# Side-chain changes in a minibinder designed against PilT

The target was the twitching motility protein PilT from Nostocales.

Target sequence: MGIIDAIQGNRVYLDTNIWIYALEGYPEYFQDLTQLFQRITQGDLTAVTSELSLAEALVKPFQNQNLRQQQIYKQFISNSKNLSVISISRDILIEASQLRANVNIKLPDAIHAATAKLTLCSTFLTNDKRFQSVPNISVVLLSQTYSP

Starting minibinder sequence: DDKKELAKEALDEIKDLAKKGGKKLDRDEVQPAFQNFLIVFMVINDDDDKDAKKFFRKEIKDIKKEIEKASKDNKKIFKKLLKLLEKALD

The two are predicted to dock like this:
């Protein structure tokens, strides 16, 4: 089963690892992620992510002084047609705190989940199994959609 | 702008990789190639600039000429990726 069949509805949340795999060219996920971004650019799918994804992705390129990778993340994790990068609002932080009160996840993960929830994403795309414990979010694990 | 400049650099790197032909690429070589193709793919799809699309079409044509000397495995990879870029330019 491929990523197209696994994504339900028309709004998908992309967590930080999805951006890293795509914008660093991970071969294991290239076919699935190309199909994902093709659907986004065609308008068949709307993507949502958090400004937190940019902050998390930039750590390694800053540590490695990789100026090109820094620019790639800054330019492509940004608002565009069919892609929304959501600011971390007070409402998101309150929702993240409420999620953490009921589910064993760290604050950054809770901010991602809260952002997806408050923006009404139908699918949460990640490789982190811990998101499966979050209620009322349809989680798709990228590693489980891979088809050799 | 900055996205277009990244895409031009990505195309140059794809062209250089195509010229190397002959031996199957390992993961450390394939990963930058996929990165560069995705960057170009995203810029093409996000841009209505007629002159930019004309430039990308010309560069893809040049890359197609270079892959004729590539190994069987590398040629397969490049053909698949170039087909995706051409479709995005339509």
């Amino acid at each position: 089963m491929g990523i197209i069949d696994a994504i339900q509805g028309n709004r998908v949340y992309l967590d930080t690892n999805i951006w890293i795999y795509a914008l660093e060219g991970y071969p294991e996920y290239f076919q699935d992620l190309t199909q994902l971004f093709q659907r986004i650019t065609q308008g068949d799918l709307t993507a949502v992510t958090s400004e937190l994804s940019l902050a998390e992705a930039l750590v390694k390129p800053f540590q490695n002084q990789n100026l090109r990778q820094q620019q790639i993340y800054k330019q492509f994790i940004s608002n565009s047609k069919n892609l929304s990068v959501i600011s971390i609002s007070r409402d998101i932080l309150i929702e993240a705190s409420q999620l953490r009160a009921n589910v064993n996840i760290k604050l950054p993960d809770a901010i991602h989940a809260a952002t997806a929830k408050l923006t009404l994403c139908s699918t949460f795309l990640t490789n982190d199994k811990r998101f499966q414990s979050v209620p009322n979010i349809s989680v798709v694990l990228l590693s489980q959609t891979y088809s050799p | 702008d900055d996205k277009k400049e990244l895409a031009k650099e990505a195309l140059d790197e794809i062209k250089d990789l195509a010229k190397k032909g002959g031996k199957k690429l390992d993961r450390d070589e394939v990963q930058p190639a996929f990165q560069n193709f995705l960057i170009v793919f995203m810029v093409i799809n996000d841009d209505d600039d007629k002159d930019a699309k004309k430039f990308f079409r010309k560069e893809i044509k040049d890359i197609k000429k270079e892959i004729e000397k590539a190994s069987k495995d590398n040629k397969k990879i490049f053909k698949k990726l170039l087909k995706l870029l051409e479709k995005a330019l339509d």

All structures and binding effects described here were computed, and none was measured.

## Trial 1: Q31M

The Q31M change in binder helix 2 was predicted to be neutral. The glutamine had hydrogen-bonded to the backbone of target E24 and lain against G25, Y26 and P27. Methionine lost the hydrogen bond and the P27 contact but still reached G25 and Y26, suggesting that a long, flexible side chain could serve here without a polar tip. The starting design remained the current lead.

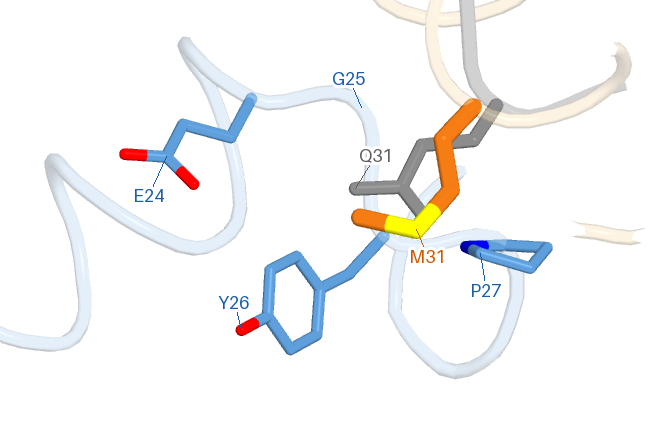
Binder change Q31M beside target E24, G25, Y26 and P27, with the old side chain in gray, the new one in orange and target residues in blue. Each close-up shows one of several predicted models, with close polar atoms joined by dashes; the text goes by what most predictions agree on, which may be fewer bonds.

## Trial 2: D2L, K3H and F34Y

Predicted binding was weaker with D2L, K3H and F34Y, and the set was discarded. In binder helix 1, L2 still touched target Q75, while H3 gained a hydrogen bond to the Q75 backbone but gave up the lysine's contact with target F76. In helix 2, Y34 met target G25, P27 and F30 as phenylalanine had. Either the lost F76 contact or a hydroxyl in nonpolar surroundings could have been costly.

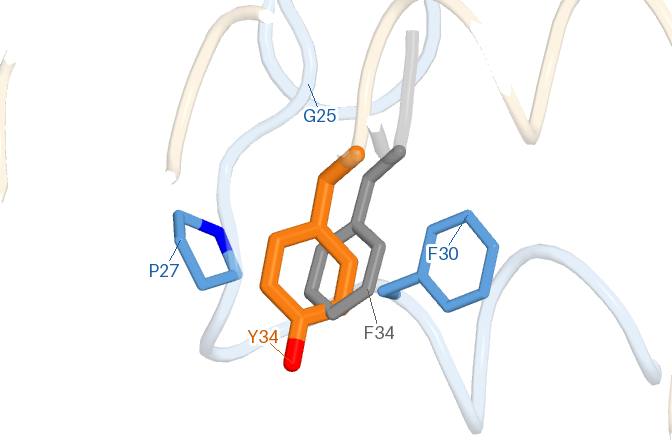
Binder change F34Y with target G25, P27 and F30.

## Trial 3: D2N, E13D and R27S

Together, D2N, E13D and R27S left predicted binding essentially unchanged. Binder N2 retained the contact with target Q75, and position 13 remained only marginally near target R68. The short serine lost both the packing of binder R27 against target P27 and its salt bridge to target E28. Elsewhere, binder L38 reached target F30, and binder N45 and D46 hydrogen-bonded to target T41. The salt bridge was therefore either dispensable or offset by these gains. The changes were not retained.

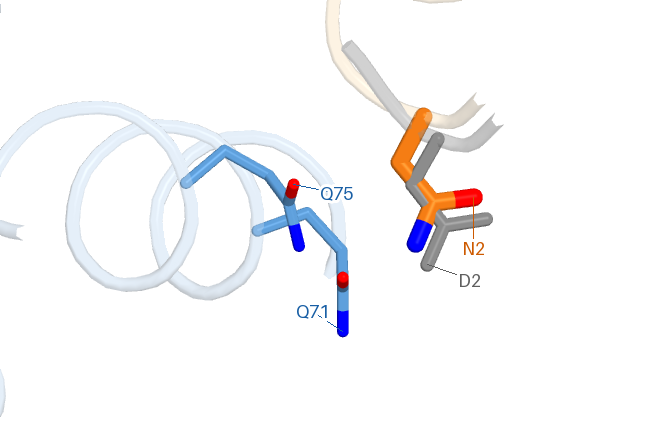
Binder change D2N with target Q71 and Q75.

## Trial 4: L6K, Q35F and D46S

The combination of L6K, Q35F and D46S was predicted to be strongly deleterious and was dropped. No reliable binding mode emerged, so only the old contacts could be interpreted. Binder L6 had rested against target Q71, I72 and Q75, and binder Q35 had hydrogen-bonded to target Q69 and the L23 backbone. Binder D46 had merely grazed the target. Placing a charge against I72 or removing the glutamine's hydrogen bonds were both plausible causes.

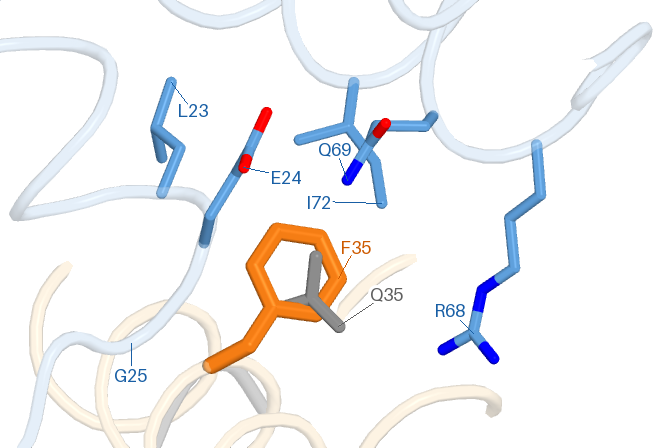
Binder change Q35F with target L23, E24, G25, R68, Q69 and I72.

## Trial 5: D2E, A10E and K80A

With D2E, A10E and K80A, predicted binding was much weaker, and the current lead was kept. Again, the binder could not be placed with confidence. Binder D2 had contacted target Q75, whereas binder A10 and K80 had only brushed target R68 and Q31, respectively. Such modest contacts did not explain so large an effect.

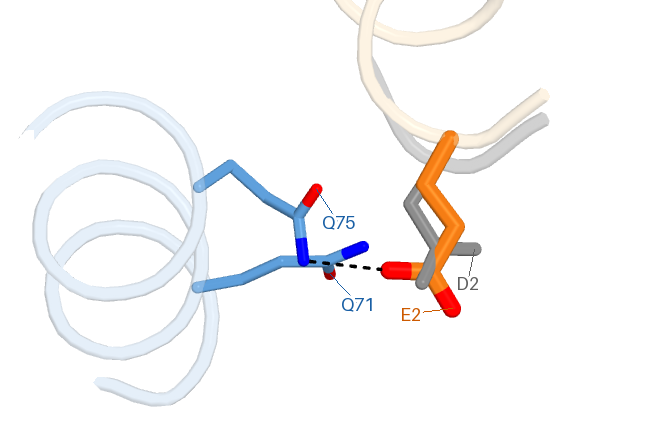
Binder change D2E with target Q71 and Q75.

## Trial 6: E9K, F41V and L84K

Introducing E9K, F41V and L84K weakened predicted binding, and none was carried forward. Charge reversal at binder position 9 removed a salt bridge to target R68 and left a positive side chain near the arginine. Binder V41 still touched target Q38, although valine offers less surface than phenylalanine. In helix 4, binder K84 gained contact with target T34 and a backbone-mediated hydrogen bond with target Q38. These additions apparently did not offset the costs, which could not be assigned to any one change.

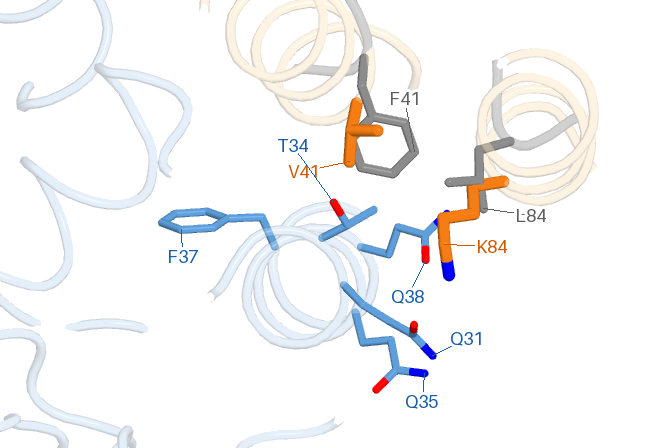
Binder changes F41V and L84K with target Q31, T34, Q35, F37 and Q38.

## Trial 7: Q31K, F34L and I39V

Q31K, F34L and I39V were jointly predicted to be neutral and were not adopted. Like methionine earlier, binder K31 lay against target G25 and Y26 without bonding to the E24 backbone. Binder L34 preserved the contacts with target G25, P27 and F30, and binder V39 those with target I72 and F76. Both nonpolar sites thus seemed to accept somewhat smaller hydrophobic residues.

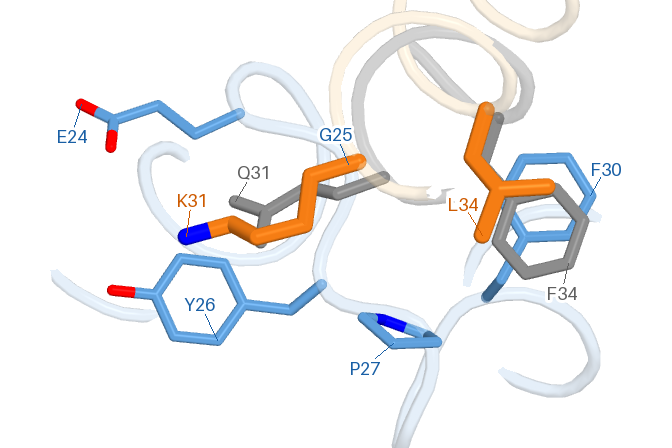
Binder changes Q31K and F34L with target E24, G25, Y26, P27 and F30.

## Trial 8: Q31V

Q31V alone made predicted binding much weaker and was rejected. Valine touched only target P27, losing the E24 hydrogen bond and the packing against G25 and Y26. Binder R27 also left target P27. Because methionine and lysine had been tolerated without the hydrogen bond, the likelier problem was valine's short, β-branched shape, which reaches less far and is less suited to a helix.

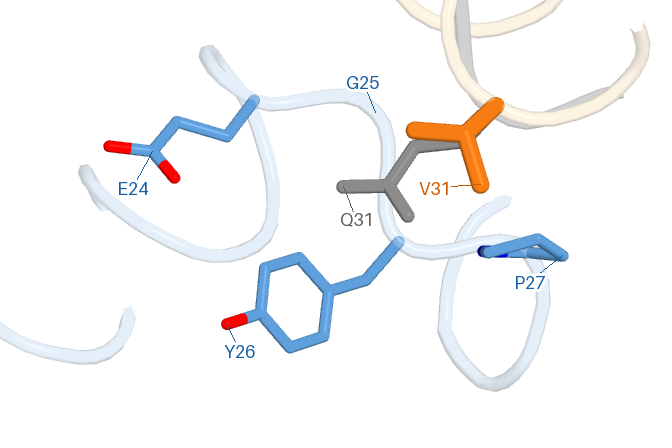
Binder change Q31V with target E24, G25, Y26 and P27.

## Trial 9: F41Y

No appreciable difference in predicted binding followed F41Y. Either aromatic ring at this binder position rested against target Q38, and the added hydroxyl found no new partner. The site appeared to accommodate a polar group without rewarding it, and the starting design stayed the current lead.

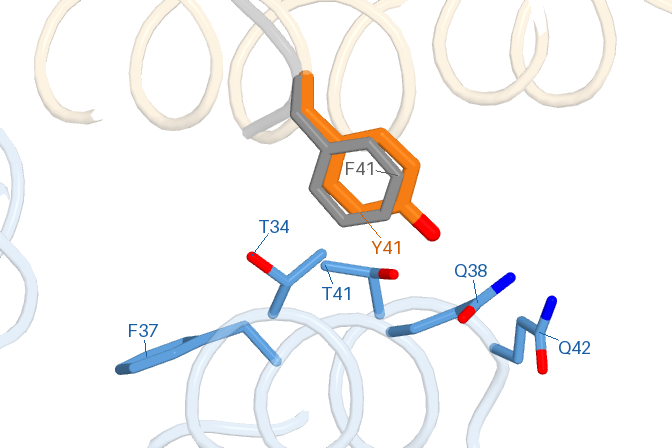
Binder change F41Y with target T34, F37, Q38, T41 and Q42.

## Trial 10: K3Y, R27H and F37Y

K3Y, R27H and F37Y were predicted to be highly deleterious as a group and were set aside. The modelled complex was too uncertain to reveal new contacts. Previously, binder K3 had lain along target Q75 and F76, binder R27 had paired with target E28, and binder F37 had only skirted target F30. Loss of the R27 salt bridge had been tolerated in trial 3, so a poor fit of one or more of the new rings seemed a more likely explanation.

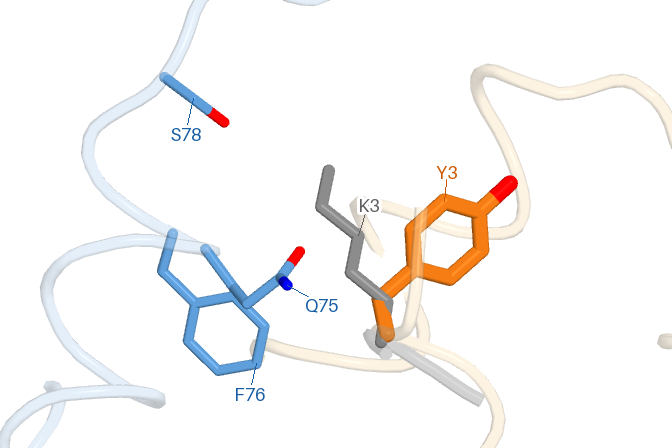
Binder change K3Y with target Q75, F76 and S78.

## Trial 11: L6Y

Predicted binding became far weaker with the single change L6Y, so leucine was kept. Binder Y6 maintained contact with target Q71 and Q75 but lost I72, the hydrophobic partner at this site. A new contact between binder F41 and target F37 did not compensate. The large, rigid ring probably could not settle against I72 as leucine had.

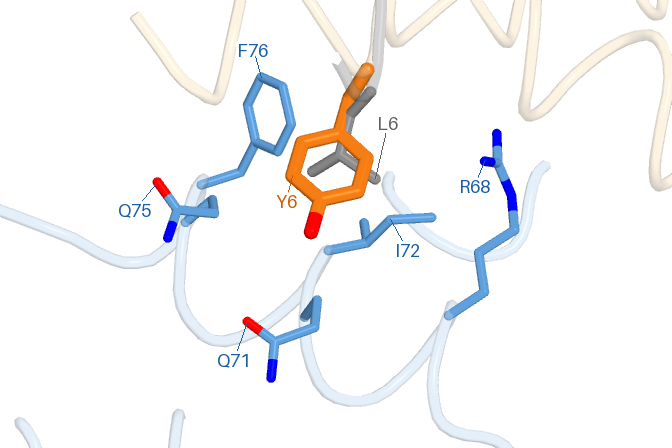
Binder change L6Y with target R68, Q71, I72, Q75 and F76.

## Trial 12: L38M

The L38M change in binder helix 2 was predicted to be beneficial, and this variant became the current lead. Leucine had packed only against target A22, whereas methionine also reached F30, L33 and T34. Its longer, unbranched side chain presumably filled this largely nonpolar patch more completely.

Farther along the helix, binder N45 hydrogen-bonded to target T41 and the target F37 backbone, and binder D46 bonded to T41, while binder R27 and Q31 lost contact with target P27. The T41 bonds had also appeared in the neutral trial 3, which pointed to the methionine packing as the likelier source of the gain.

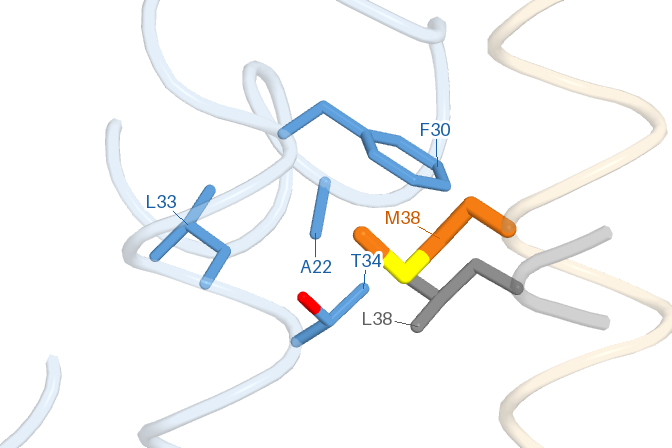
Binder change L38M with target A22, F30, L33 and T34.

## Trial 13: K3R, P32L and I77L

Adding K3R, P32L and I77L gave stronger predicted binding, and all three joined L38M in the current lead. Binder R3 contacted target Q75 and F76 just as lysine had, positions 32 and 77 made no stable target contact before or after, and binder Q31 lost its packing against target Y26. The contacts therefore did not account for the gain. Replacing proline, which lacks a backbone NH, may have steadied helix 2, but that change was not tested alone.

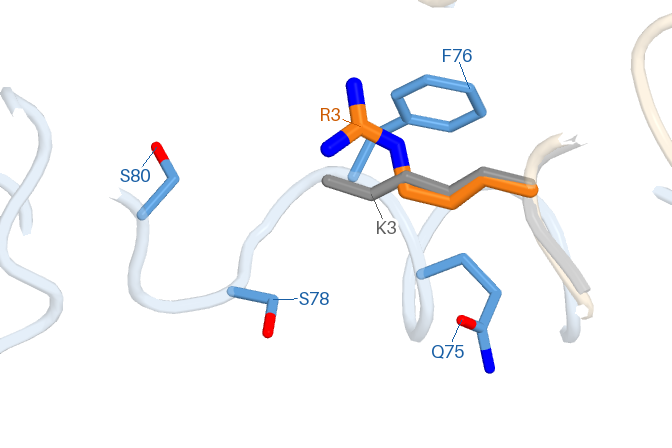
Binder change K3R with target Q75, F76, S78 and S80.

## Trial 14: M42L

M42L was predicted to be neutral relative to the current lead and was not kept. Both methionine and leucine at this helix 2 position packed against target F37 and F76. These aromatic residues seemed equally well served by either medium-sized hydrophobic side chain.

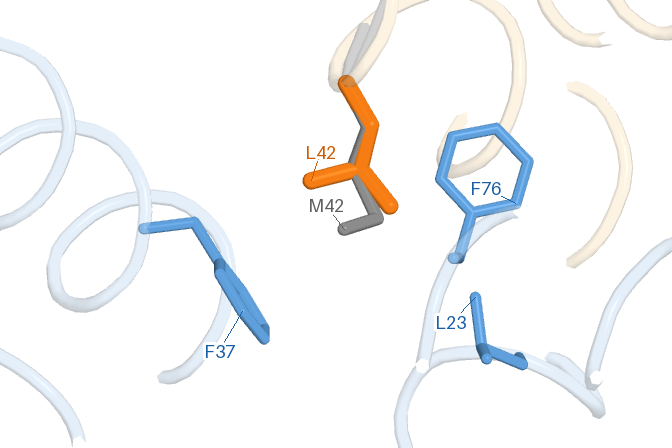
Binder change M42L with target L23, F37 and F76.

## Trial 15: E9D, F41L and L81Q

The changes E9D, F41L and L81Q were predicted to be deleterious, leaving the current lead in place. The shorter binder D9 no longer reached target R68. Binder L41 kept the contact that phenylalanine had been making with target T34, and binder Q81 still met target F30, but now with a polar side chain. Binder L84 lost F30, and binder N45 and D46 lost hydrogen bonds, although binder R27 and V30 regained contacts around target P27. Poorer hydrophobic coverage of F30 was one possible cause among several.

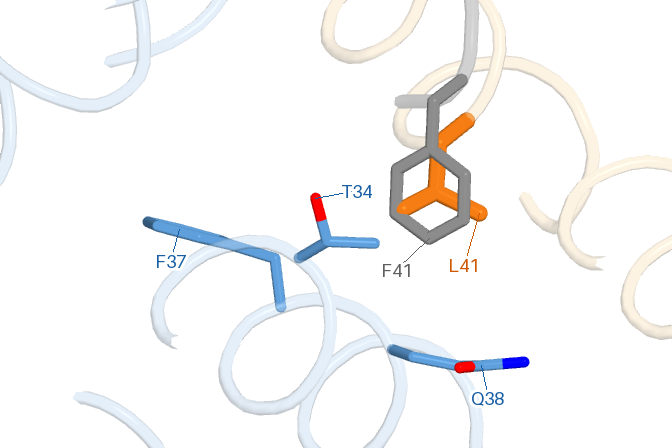
Binder change F41L with target T34, F37 and Q38.

## Trial 16: D2I

Predicted binding was about the same after D2I, which was not retained. Isoleucine touched target Q75 as aspartate had, suggesting that this position near the binder's N-terminus did not need a negative charge.

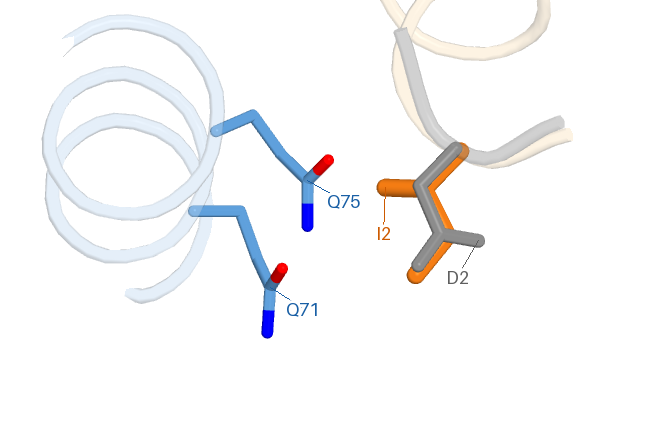
Binder change D2I with target Q71 and Q75.

## Trial 17: D2I, E9L and F34M

Combining D2I with E9L and F34M was also predicted to be neutral, and the current lead stood. Binder I2 stayed against target Q75, and binder M34 preserved the packing on target G25, P27 and F30. Binder L9 gave up the salt bridge and only grazed target R68. That loss was either minor or balanced elsewhere, since binder R27 paired again with target E28 and binder Q31 recovered target Y26 and P27.

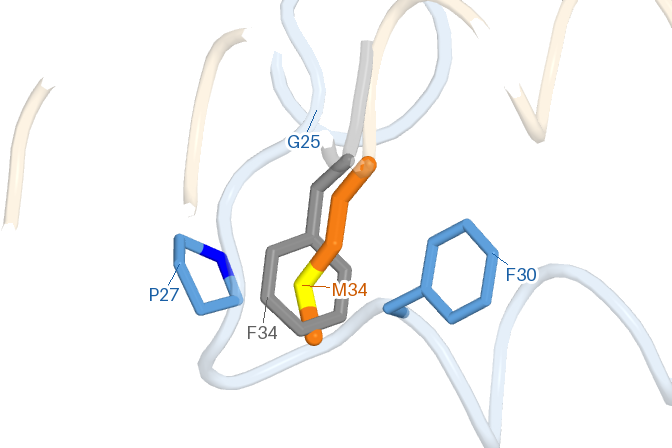
Binder change F34M with target G25, P27 and F30.

## Trial 18: E9Y

On its own, E9Y had little effect on predicted binding and was not adopted. The binder's salt bridge to target R68 gave way to packing of the tyrosine against that residue. Aromatic rings can associate favorably with arginine, which may have made up for the lost charge pair.

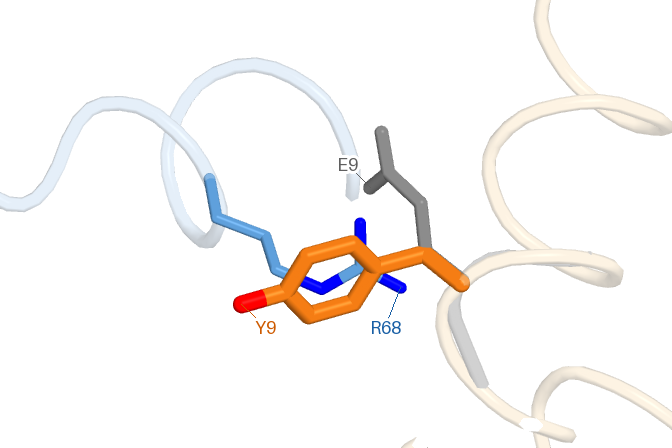
Binder change E9Y with target R68.

## Trial 19: Q31N, Q35Y and I39W

Much weaker binding was predicted for Q31N, Q35Y and I39W together, and they were discarded. The shorter binder N31 lost the bond to the target E24 backbone and scarcely reached G25. Binder Y35 packed against target L23, E24 and I72 but lacked the glutamine's hydrogen bonds to L23 and Q69. Binder W39 added target R68 to its I72 and F76 contacts, while binder D2 and L6 lost target Q75. The bulky rings may have displaced helix 1, although their effects could not be separated from that of Q31N.

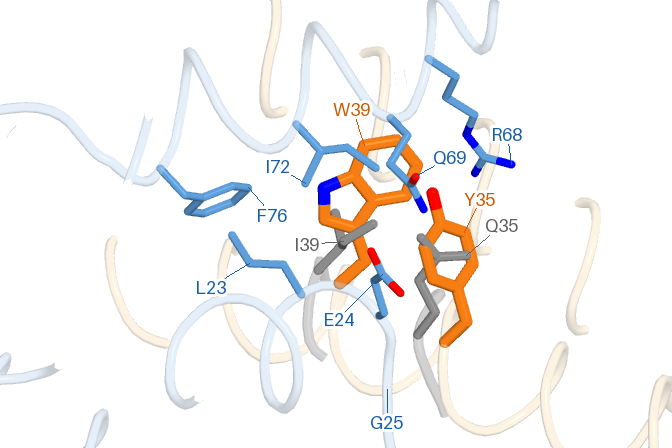
Binder changes Q35Y and I39W with target L23, E24, G25, R68, Q69, I72 and F76.

## Final design

The best design was that of trial 13, carrying K3R, P32L, L38M and I77L. Its predicted binding was far stronger than that of the starting design, and its interface was modelled with confidence.

Final sequence: DDRKELAKEALDEIKDLAKKGGKKLDRDEVQLAFQNFMIVFMVINDDDDKDAKKFFRKEIKDIKKEIEKASKDNKKLFKKLLKLLEKALD

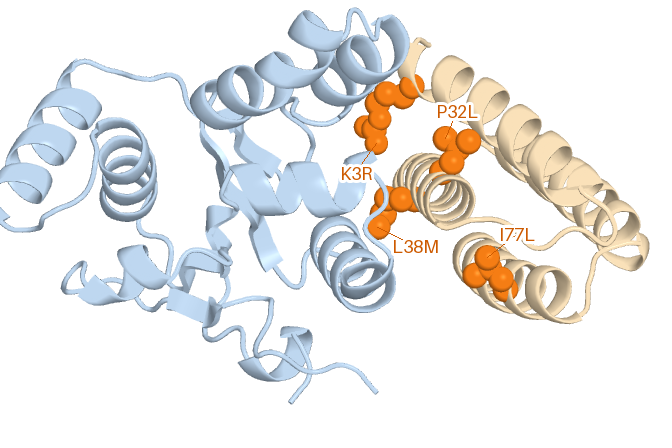
The final complex, with the target in pale blue, the binder in pale orange and side chains that differ from the start as orange spheres.

## What the predictions favored

The predictions favored a hydrophobic face on binder helix 2. Methionine at position 38, against target A22, F30, L33 and T34, was the only improvement traced to a single change. Nonpolar residues also suited position 34 (F, L or M) against target G25, P27 and F30, position 39 (I or V) against target I72 and F76, and position 42 (M or L) against target F37 and F76. Binder L81 and L84 helped cover target F30, and either F or Y served at position 41. Leucine at 32 and 77 came with a gain, alongside R3, despite making no stable target contact.

Around this face, the models favored a long, flexible residue (Q, M or K) at binder position 31 to reach target G25. Binder Q35 hydrogen-bonded to target L23 and Q69, binder N36 to target R68, and binder N45 and D46 to target T41. In binder helix 1, leucine at 6 suited target I72, and arginine or lysine at 3 suited target Q75 and F76. Positions 2 and 9 were more permissive, and the salt bridges from binder positions 9 and 27 appeared replaceable.

The clearest choices to avoid were valine at binder position 31 and tyrosine at 6, each predicted to be strongly deleterious alone. Aromatic rings at 3 or 35, tryptophan at 39, smaller residues at 41 and glutamine at 81 were also disfavored, though less certainly, because they were tested only alongside other changes.